A minibinder against a Mucilaginibacter DUF4314 protein

A methionine jutted from a helix of our target, a DUF4314 domain-containing protein from Mucilaginibacter, on a face it shared with tyrosines and alanines. Every structure and every effect on binding described here was predicted by computer, and none was measured.

The target sequence was: MNKNELHGTLVLVHPGLENDPAGQQGKVGILTYVDSSDEIFVSFDNNQTEGKYSPNALLQLKDRSELYPAMMEEAASMNLEDYKDLYKISLLQDRGRNIDIWNALEIAGNNPAIWSRSLVPVENSIPLKMDQFVGR

The starting binder, 63 residues long, was: NYSAEMNEILQKAKEIIREIFGGKPPSDFTEKDIQKVLKELKKEFPDVDPSVLEKALRAIVDV

Backbone model:
């Protein structure tokens, strides 16, 4: 995925982020720009606030196909409320409107028990820099 | 594998609800209603962990 495909997407500031000068931990914002150093600018509150983040400080939803293994394998150990949150996230992704994705990110962000099952770092969508060139 | 099976379970649960209760809203379901659907779901998926079937069903009803 190239950086331009990320622009305009919804992201969640990691709720556990220790230091955020913009103070937006756990909030959903719009990714506006990824610079040449892979620093990411995020807009909040209808462009009234901006934050700058490294790619591992920002989260996106997992694909539905990545939610379902937990719902199958962990049903006995997962309480019903966590299971319901994963199900609701999957429904919102199916609807796919911006407000639905926003709501899904809020559900995931507000429930630490499902972070690892519902969220992935934006870093996973950034093309890797080539530190070495071979055969160029 | 699990992704396809999970989707089949969810779709079948919704189908059984429609067949047994028609237009009755899920907010009106009693525990007996839930157990009736769960019984049919277990017949359809006898090899699936009952915890999966029950939690999926209750998630559909509650959400």
């Amino acid at each position: 995925m190239n950086k331009n495909e990320l622009h305009g997407t919804l992201v969640l500031v990691h709720p556990g982020l220790e230091n955020d000068p913009a103070g937006q931990q756990g909030k959903v914002g719009i990714l506006t720009y990824v610079d040449s150093s892979d620093e990411i600018f995020v807009s909040f509150d209808n462009n009234q606030t901006e934050g700058k983040y490294s790619p591992n400080a920002l989260l996106q939803l997992k694909d539905r196909s990545e939610l379902y293994p937990a719902m199958m394998e962990e049903a006995a150990s997962m309480n019903l409320e966590d299971y319901k949150d994963l199900y609701k996230i999957s429904l919102l992704q199916d609807r796919g409107r911006n407000i639905d994705i926003w709501n899904a990110l809020e559900i995931a962000g507000n429930n630490p028990a499902i972070w690892s099952r519902s969220l992935v770092p934006v870093e996973n969508s950034i093309p890797l820099k080539m530190d070495q060139f071979v055969g160029r | 594998n699990y992704s396809a099976e999970m989707n089949e379970i969810l779709q079948k649960a919704k189908e059984i609800i429609r067949e047994i209760f028609g237009g009755k809203p899920p907010s009106d379901f009693t525990e007996k209603d839930i157990q009736k659907v769960l019984k049919e779901l277990k017949k359809e998926f006898p090899d699936v962990d009952p915890s999966v079937l029950e939690k999926a069903l209750r998630a559909i009803v509650d959400v």

That methionine was Met72. Tyr2, Glu5, Met6 and Ile9 from the binder's first helix gathered around it, joined by Val52 from the third. Farther along the third helix, Lys55 hydrogen-bonded to the target backbone, Ala59 and Ile60 lay against target Tyr87, and Asp62 formed a salt bridge with target Lys84.

The first candidate carried the substitutions Q11R and V52A, and computed binding went down sharply. Binder position 11 had no stable contact with the target before or after. At position 52, valine had rested on target Met72 and Ala75, which the shorter alanine only grazed. Lost packing was a plausible cause, although an indirect effect of the arginine could not be excluded.

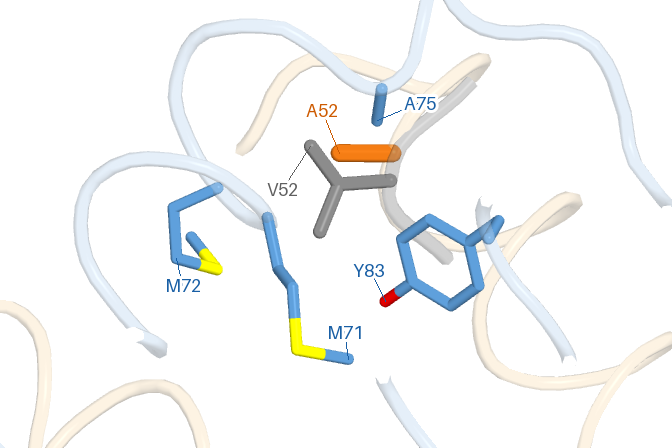
V52A is shown by target Met71, Met72, Ala75 and Tyr83, with the old side chain gray, the new one orange and the target's residues blue. In every panel, a dashed line is a polar contact in that particular model; the text goes by what most predictions agree on, which may be fewer bonds.

D49N, V52A and A56I, also made on the starting design, were predicted to strengthen binding. Loop position 49 merely brushed target Ala76 either way, and Ala52 held target Ala75 while giving up Met72. Ile56, however, settled against target Tyr83, which alanine had hardly reached, and binder Lys14 gained a hydrogen bond to target Tyr87. Perhaps the larger side chain at 56 made up for the smaller one a helical turn away. This candidate became the current lead, with all three substitutions carried forward.

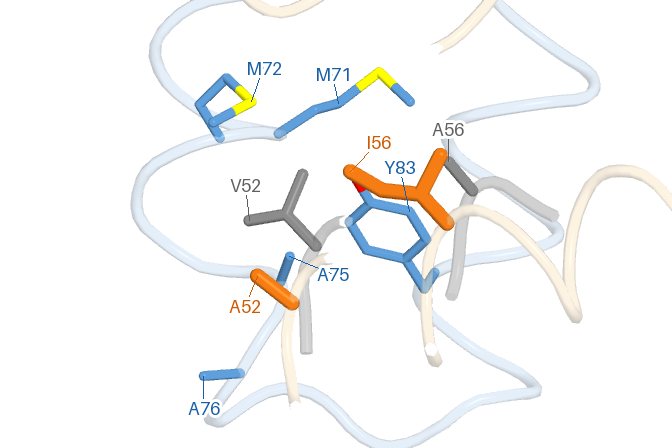
V52A and A56I are shown with target Met72, Ala75 and Tyr83.

With K55L, R58V and I60R, the binder was predicted to bind far worse. No reliable arrangement of the complex emerged, so only the old contacts offered clues. Leucine could not reproduce the hydrogen bonds from Lys55 to the backbone of target Ala75 and Met78. Arg58 had leaned on target Leu80, and the new Arg60 brought a charge where isoleucine had covered target Tyr87.

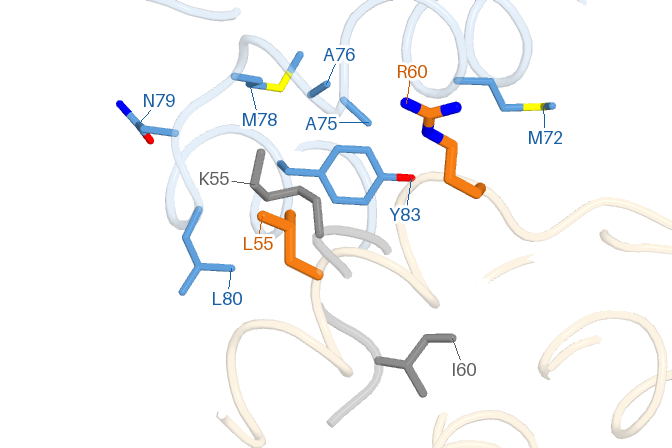
K55L and I60R appear with target Ala75, Met78, Leu80 and Tyr83.

S3T and L10E, both in the first helix, gave a candidate inferior to the current lead by the score. Thr3 gained packing against target Tyr68, but Glu10 lacked leucine's contact with that ring. The glutamate hydrogen-bonded to target Tyr87, while binder Lys14 lost its own bond there and binder Met6 left target Met71. A new hydrogen bond may have been poor payment for a charge among nonpolar contacts.

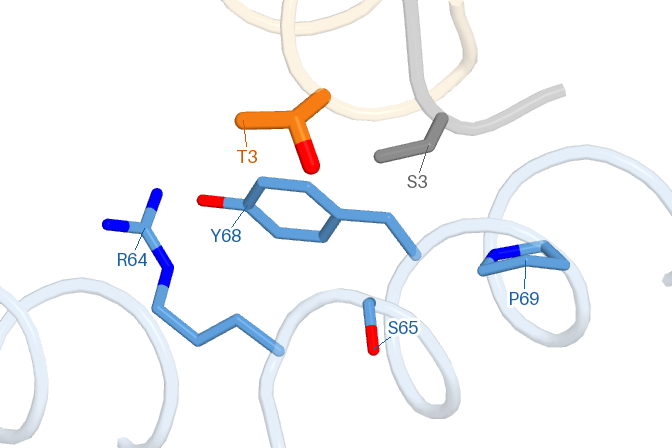
S3T is drawn beside target Arg64, Ser65, Tyr68 and Pro69.

A59R and D62N were predicted to destabilize the complex severely. The binder could no longer be placed with confidence. Its Ala59 had nestled among target Tyr83, Lys84 and Tyr87, where arginine was probably too large and unfavorably charged, and neutral Asn62 could not keep the salt bridge to that lysine.

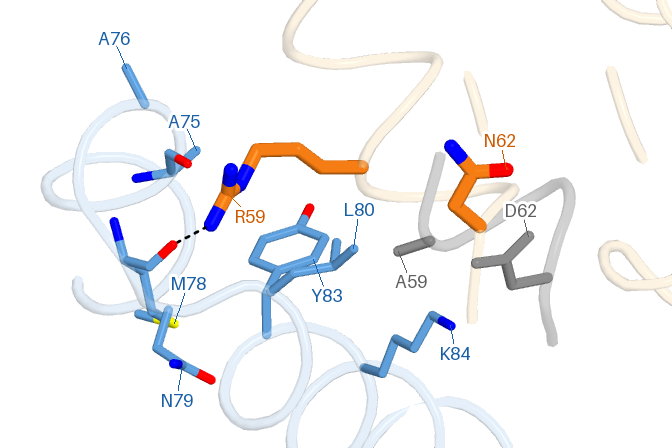
A59R and D62N are shown with target Leu80, Tyr83 and Lys84.

Computed binding fell steeply with Y2L and D62V. Leu2 touched the same target residues as tyrosine had: Pro69, Met72 and Glu73. Val62 lost the salt bridge and made no lasting contact, and binder Lys14 and Ala59 both let go of target Tyr87. The contacts therefore cast more suspicion on D62V.

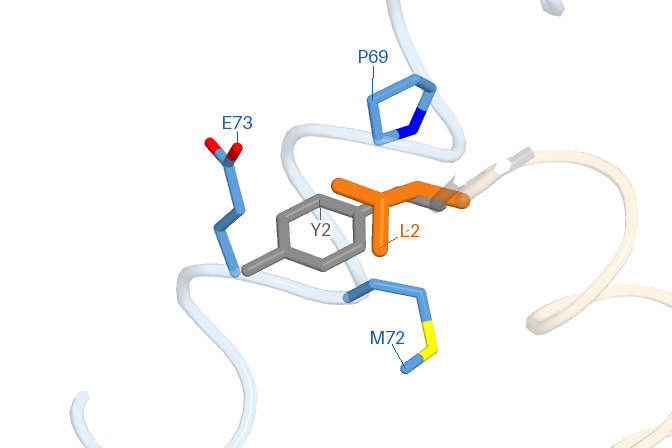
Y2L is seen against target Pro69, Met72 and Glu73.

The candidate with S3W, L10M and K55D was predicted to bind much worse. It yielded no trustworthy structure. Aspartate at binder position 55 could neither donate lysine's hydrogen bonds nor match its long reach across target Leu80 and Tyr83. A bulky tryptophan near target Tyr68, or the loss of Leu10's fit against the tyrosines, might also have contributed.

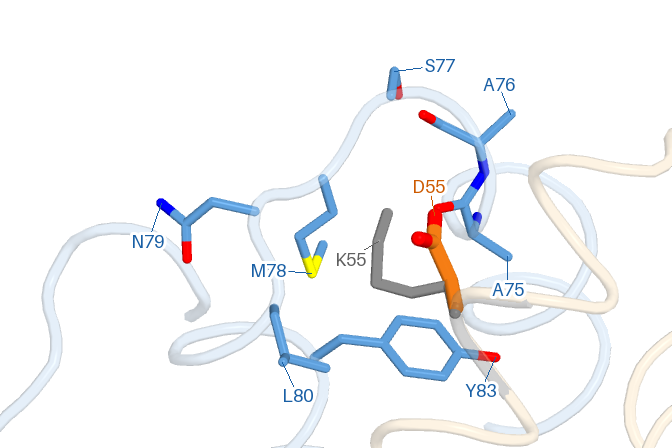
K55D is overlaid on the earlier design's pose, near target Ala75, Met78, Leu80 and Tyr83.

E5Y, A52F and D62L together were far inferior by the score. How this binder would sit was uncertain. Large rings replaced side chains that had met target Met72 and Ala75, possibly crowding that helix, while leucine left target Lys84 without its acidic partner.

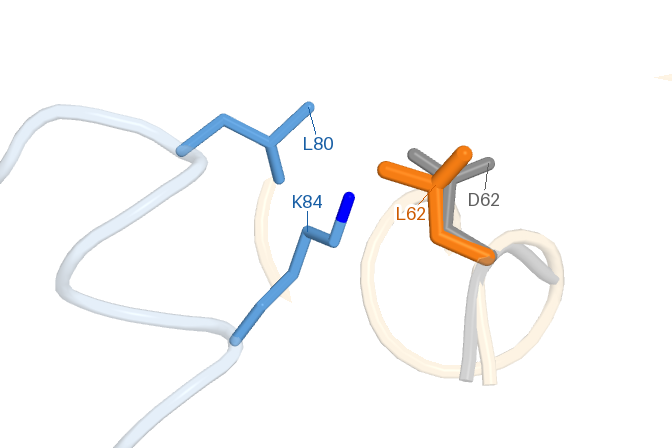
D62L is laid onto the earlier design's pose beside target Leu80 and Lys84.

Next came I56L and D62E, which were predicted to weaken binding greatly. Leu56 reached target Tyr83 and Tyr87, and Glu62 kept the salt bridge, but its longer side chain lay near the like charge of target Glu81. The binder's first helix also lost contacts, from Glu5 to target Met72, Leu10 to target Tyr68 and Lys14 to target Tyr87. Preserving charge and hydrophobicity was apparently not enough when length and branching changed.

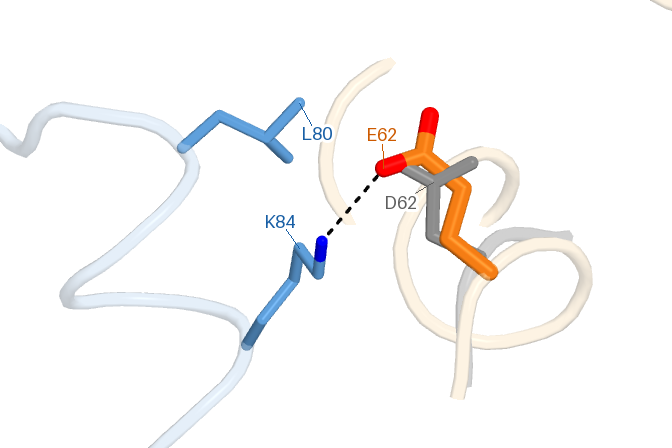
D62E is shown next to target Leu80 and Lys84.

A52I, I60L and D62S sent computed binding far down. Without a dependable model of the complex, the cause stayed open. Serine removed the charge facing target Lys84, and the other substitutions reshaped the binder surfaces that had met target Ala75 and Tyr87.

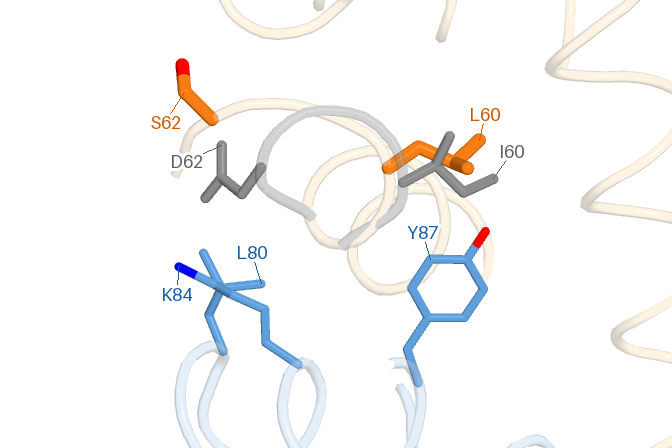
D62S and I60L are superimposed on the earlier design's pose, with target Leu80, Lys84 and Tyr87.

For K14F and I60Y, the prediction was a strongly destabilized complex. Both original side chains had engaged target Tyr87, the lysine through a hydrogen bond and the isoleucine through packing. Phenylalanine could not make that bond, and the added rings may have been too bulky, though no convincing structure was available to show it.

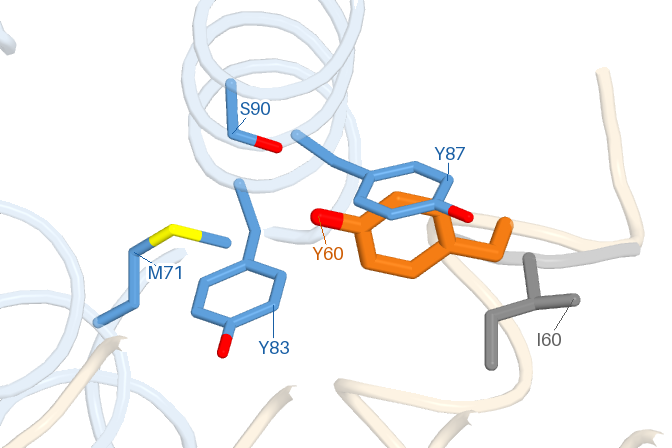
I60Y is placed on the earlier design's pose among target Met71, Tyr83, Tyr87 and Ser90.

A candidate bearing M6Y and A59E was predicted to bind far worse than the current lead. Its position on the target was unresolved. The binder's flexible Met6 had fitted among target Tyr68, Met71 and Met72, where a rigid ring might not, and glutamate put bulk and charge into the close quarters of Ala59.

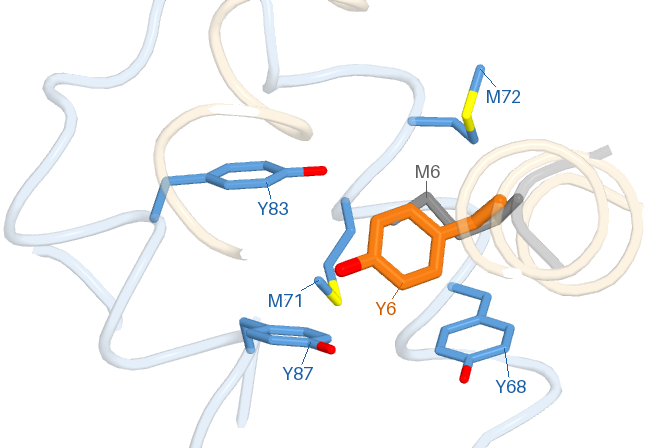
M6Y is set onto the earlier design's pose by target Tyr68, Met71 and Met72.

L10F, A52E and K55A brought a large drop in computed binding. Again there was no credible bound arrangement. Ala55 lacked the amino group that had bonded to the target backbone, Glu52 placed an acid where the binder had met nonpolar target Ala75, and Phe10 needed more room beside the target's tyrosines. Any of these could have mattered.

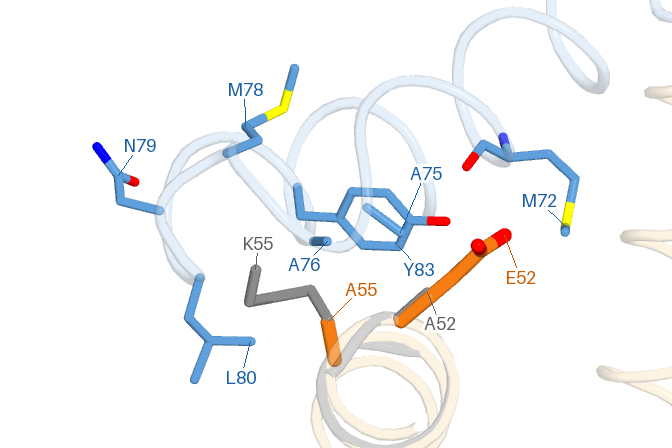
K55A and A52E are overlaid on the earlier design's pose, with target Met72, Ala75, Met78 and Tyr83.

The combination of Y2W, D62N and V63A was greatly inferior by the score. It altered both ends of the binder and left the docking in doubt. Tryptophan enlarged the side chain that had faced target Pro69, asparagine removed the salt-bridging charge, and alanine trimmed a terminal valine that had touched target Lys84, Tyr87 and Lys88.

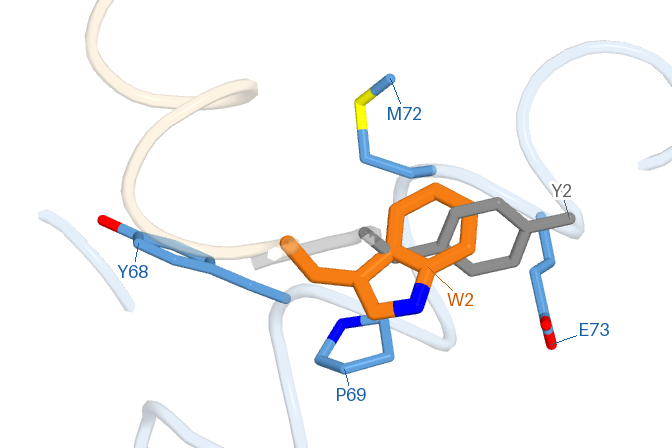
Y2W is drawn with target Tyr68, Pro69, Met72 and Glu73.

E5D and I9R were predicted to weaken binding substantially. Both binder positions had pressed on target Met72, but the shorter Asp5 made no consistent contact and Arg9 only skimmed it. Binder Met6 shifted from target Tyr68 and Met71 to Pro69, and binder Leu10 lost target Tyr87. New contacts, including binder Ile56 on Met72, seemingly could not replace the original nonpolar cover.

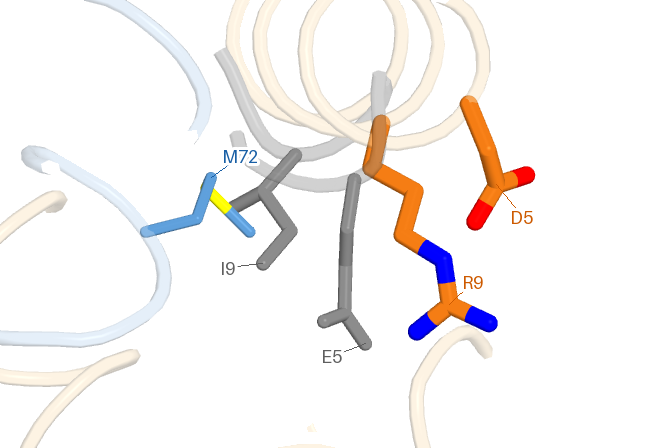
I9R and E5D are shown by target Met72, with the old binder laid onto the new pose.

With Y2L and S3T, computed binding went up. Leu2 retained the contacts with target Pro69, Met72 and Glu73, while threonine, a methyl group larger than serine, rested on target Arg64 and Tyr68, which serine had scarcely reached. That packing was a likely reason, though neither substitution was tested alone. Both were kept, and the result suggested that their earlier partners, D62V and L10E, had been the costly ones.

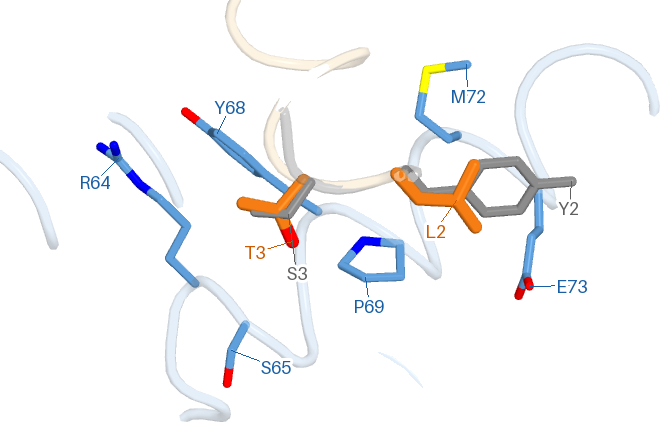
S3T and Y2L appear with target Arg64, Tyr68, Pro69, Met72 and Glu73.

This candidate was the best overall. It carried Y2L, S3T, D49N, V52A and A56I, had a confidently modelled interface, and was predicted to bind far better than the start.

Its sequence was: NLTAEMNEILQKAKEIIREIFGGKPPSDFTEKDIQKVLKELKKEFPDVNPSALEKILRAIVDV

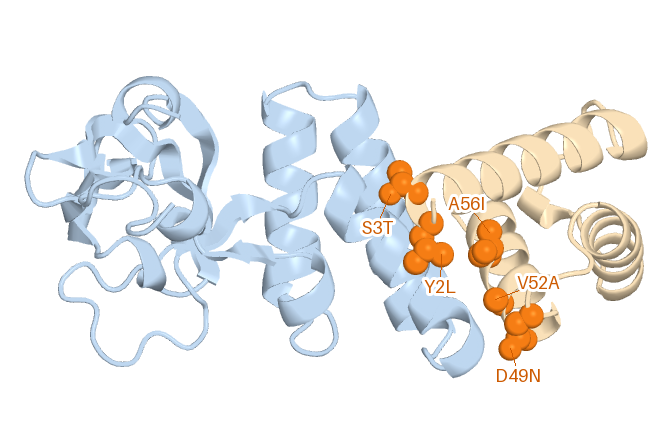
The whole final complex is shown with the target pale blue, the binder pale orange and the side chains that differ from the start as orange spheres.

So what did this target want from a binder? On the binder's first helix, the predictions favored moderately sized side chains packed over target Tyr68 and Met72: Leu2, Thr3, Met6, Ile9 and Leu10, with Glu5 long enough to join them. On the third helix, they favored a small Ala52 paired with Ile56 against target Tyr83, and a small Ala59 beside Ile60 on target Tyr87. The preferred polar anchors were binder Lys14 bonding to that same tyrosine, binder Lys55 reaching the target backbone, and binder Asp62 facing target Lys84.

The predictions disfavored new charges at binder positions 9, 10, 52, 59 and 60, and added aromatic bulk within the interface. Every candidate that replaced Lys55 or Asp62 was predicted to bind much worse, even with glutamate at 62. Because substitutions always came in groups, these preferences remained inferences, best supported where the same pattern recurred with different partners.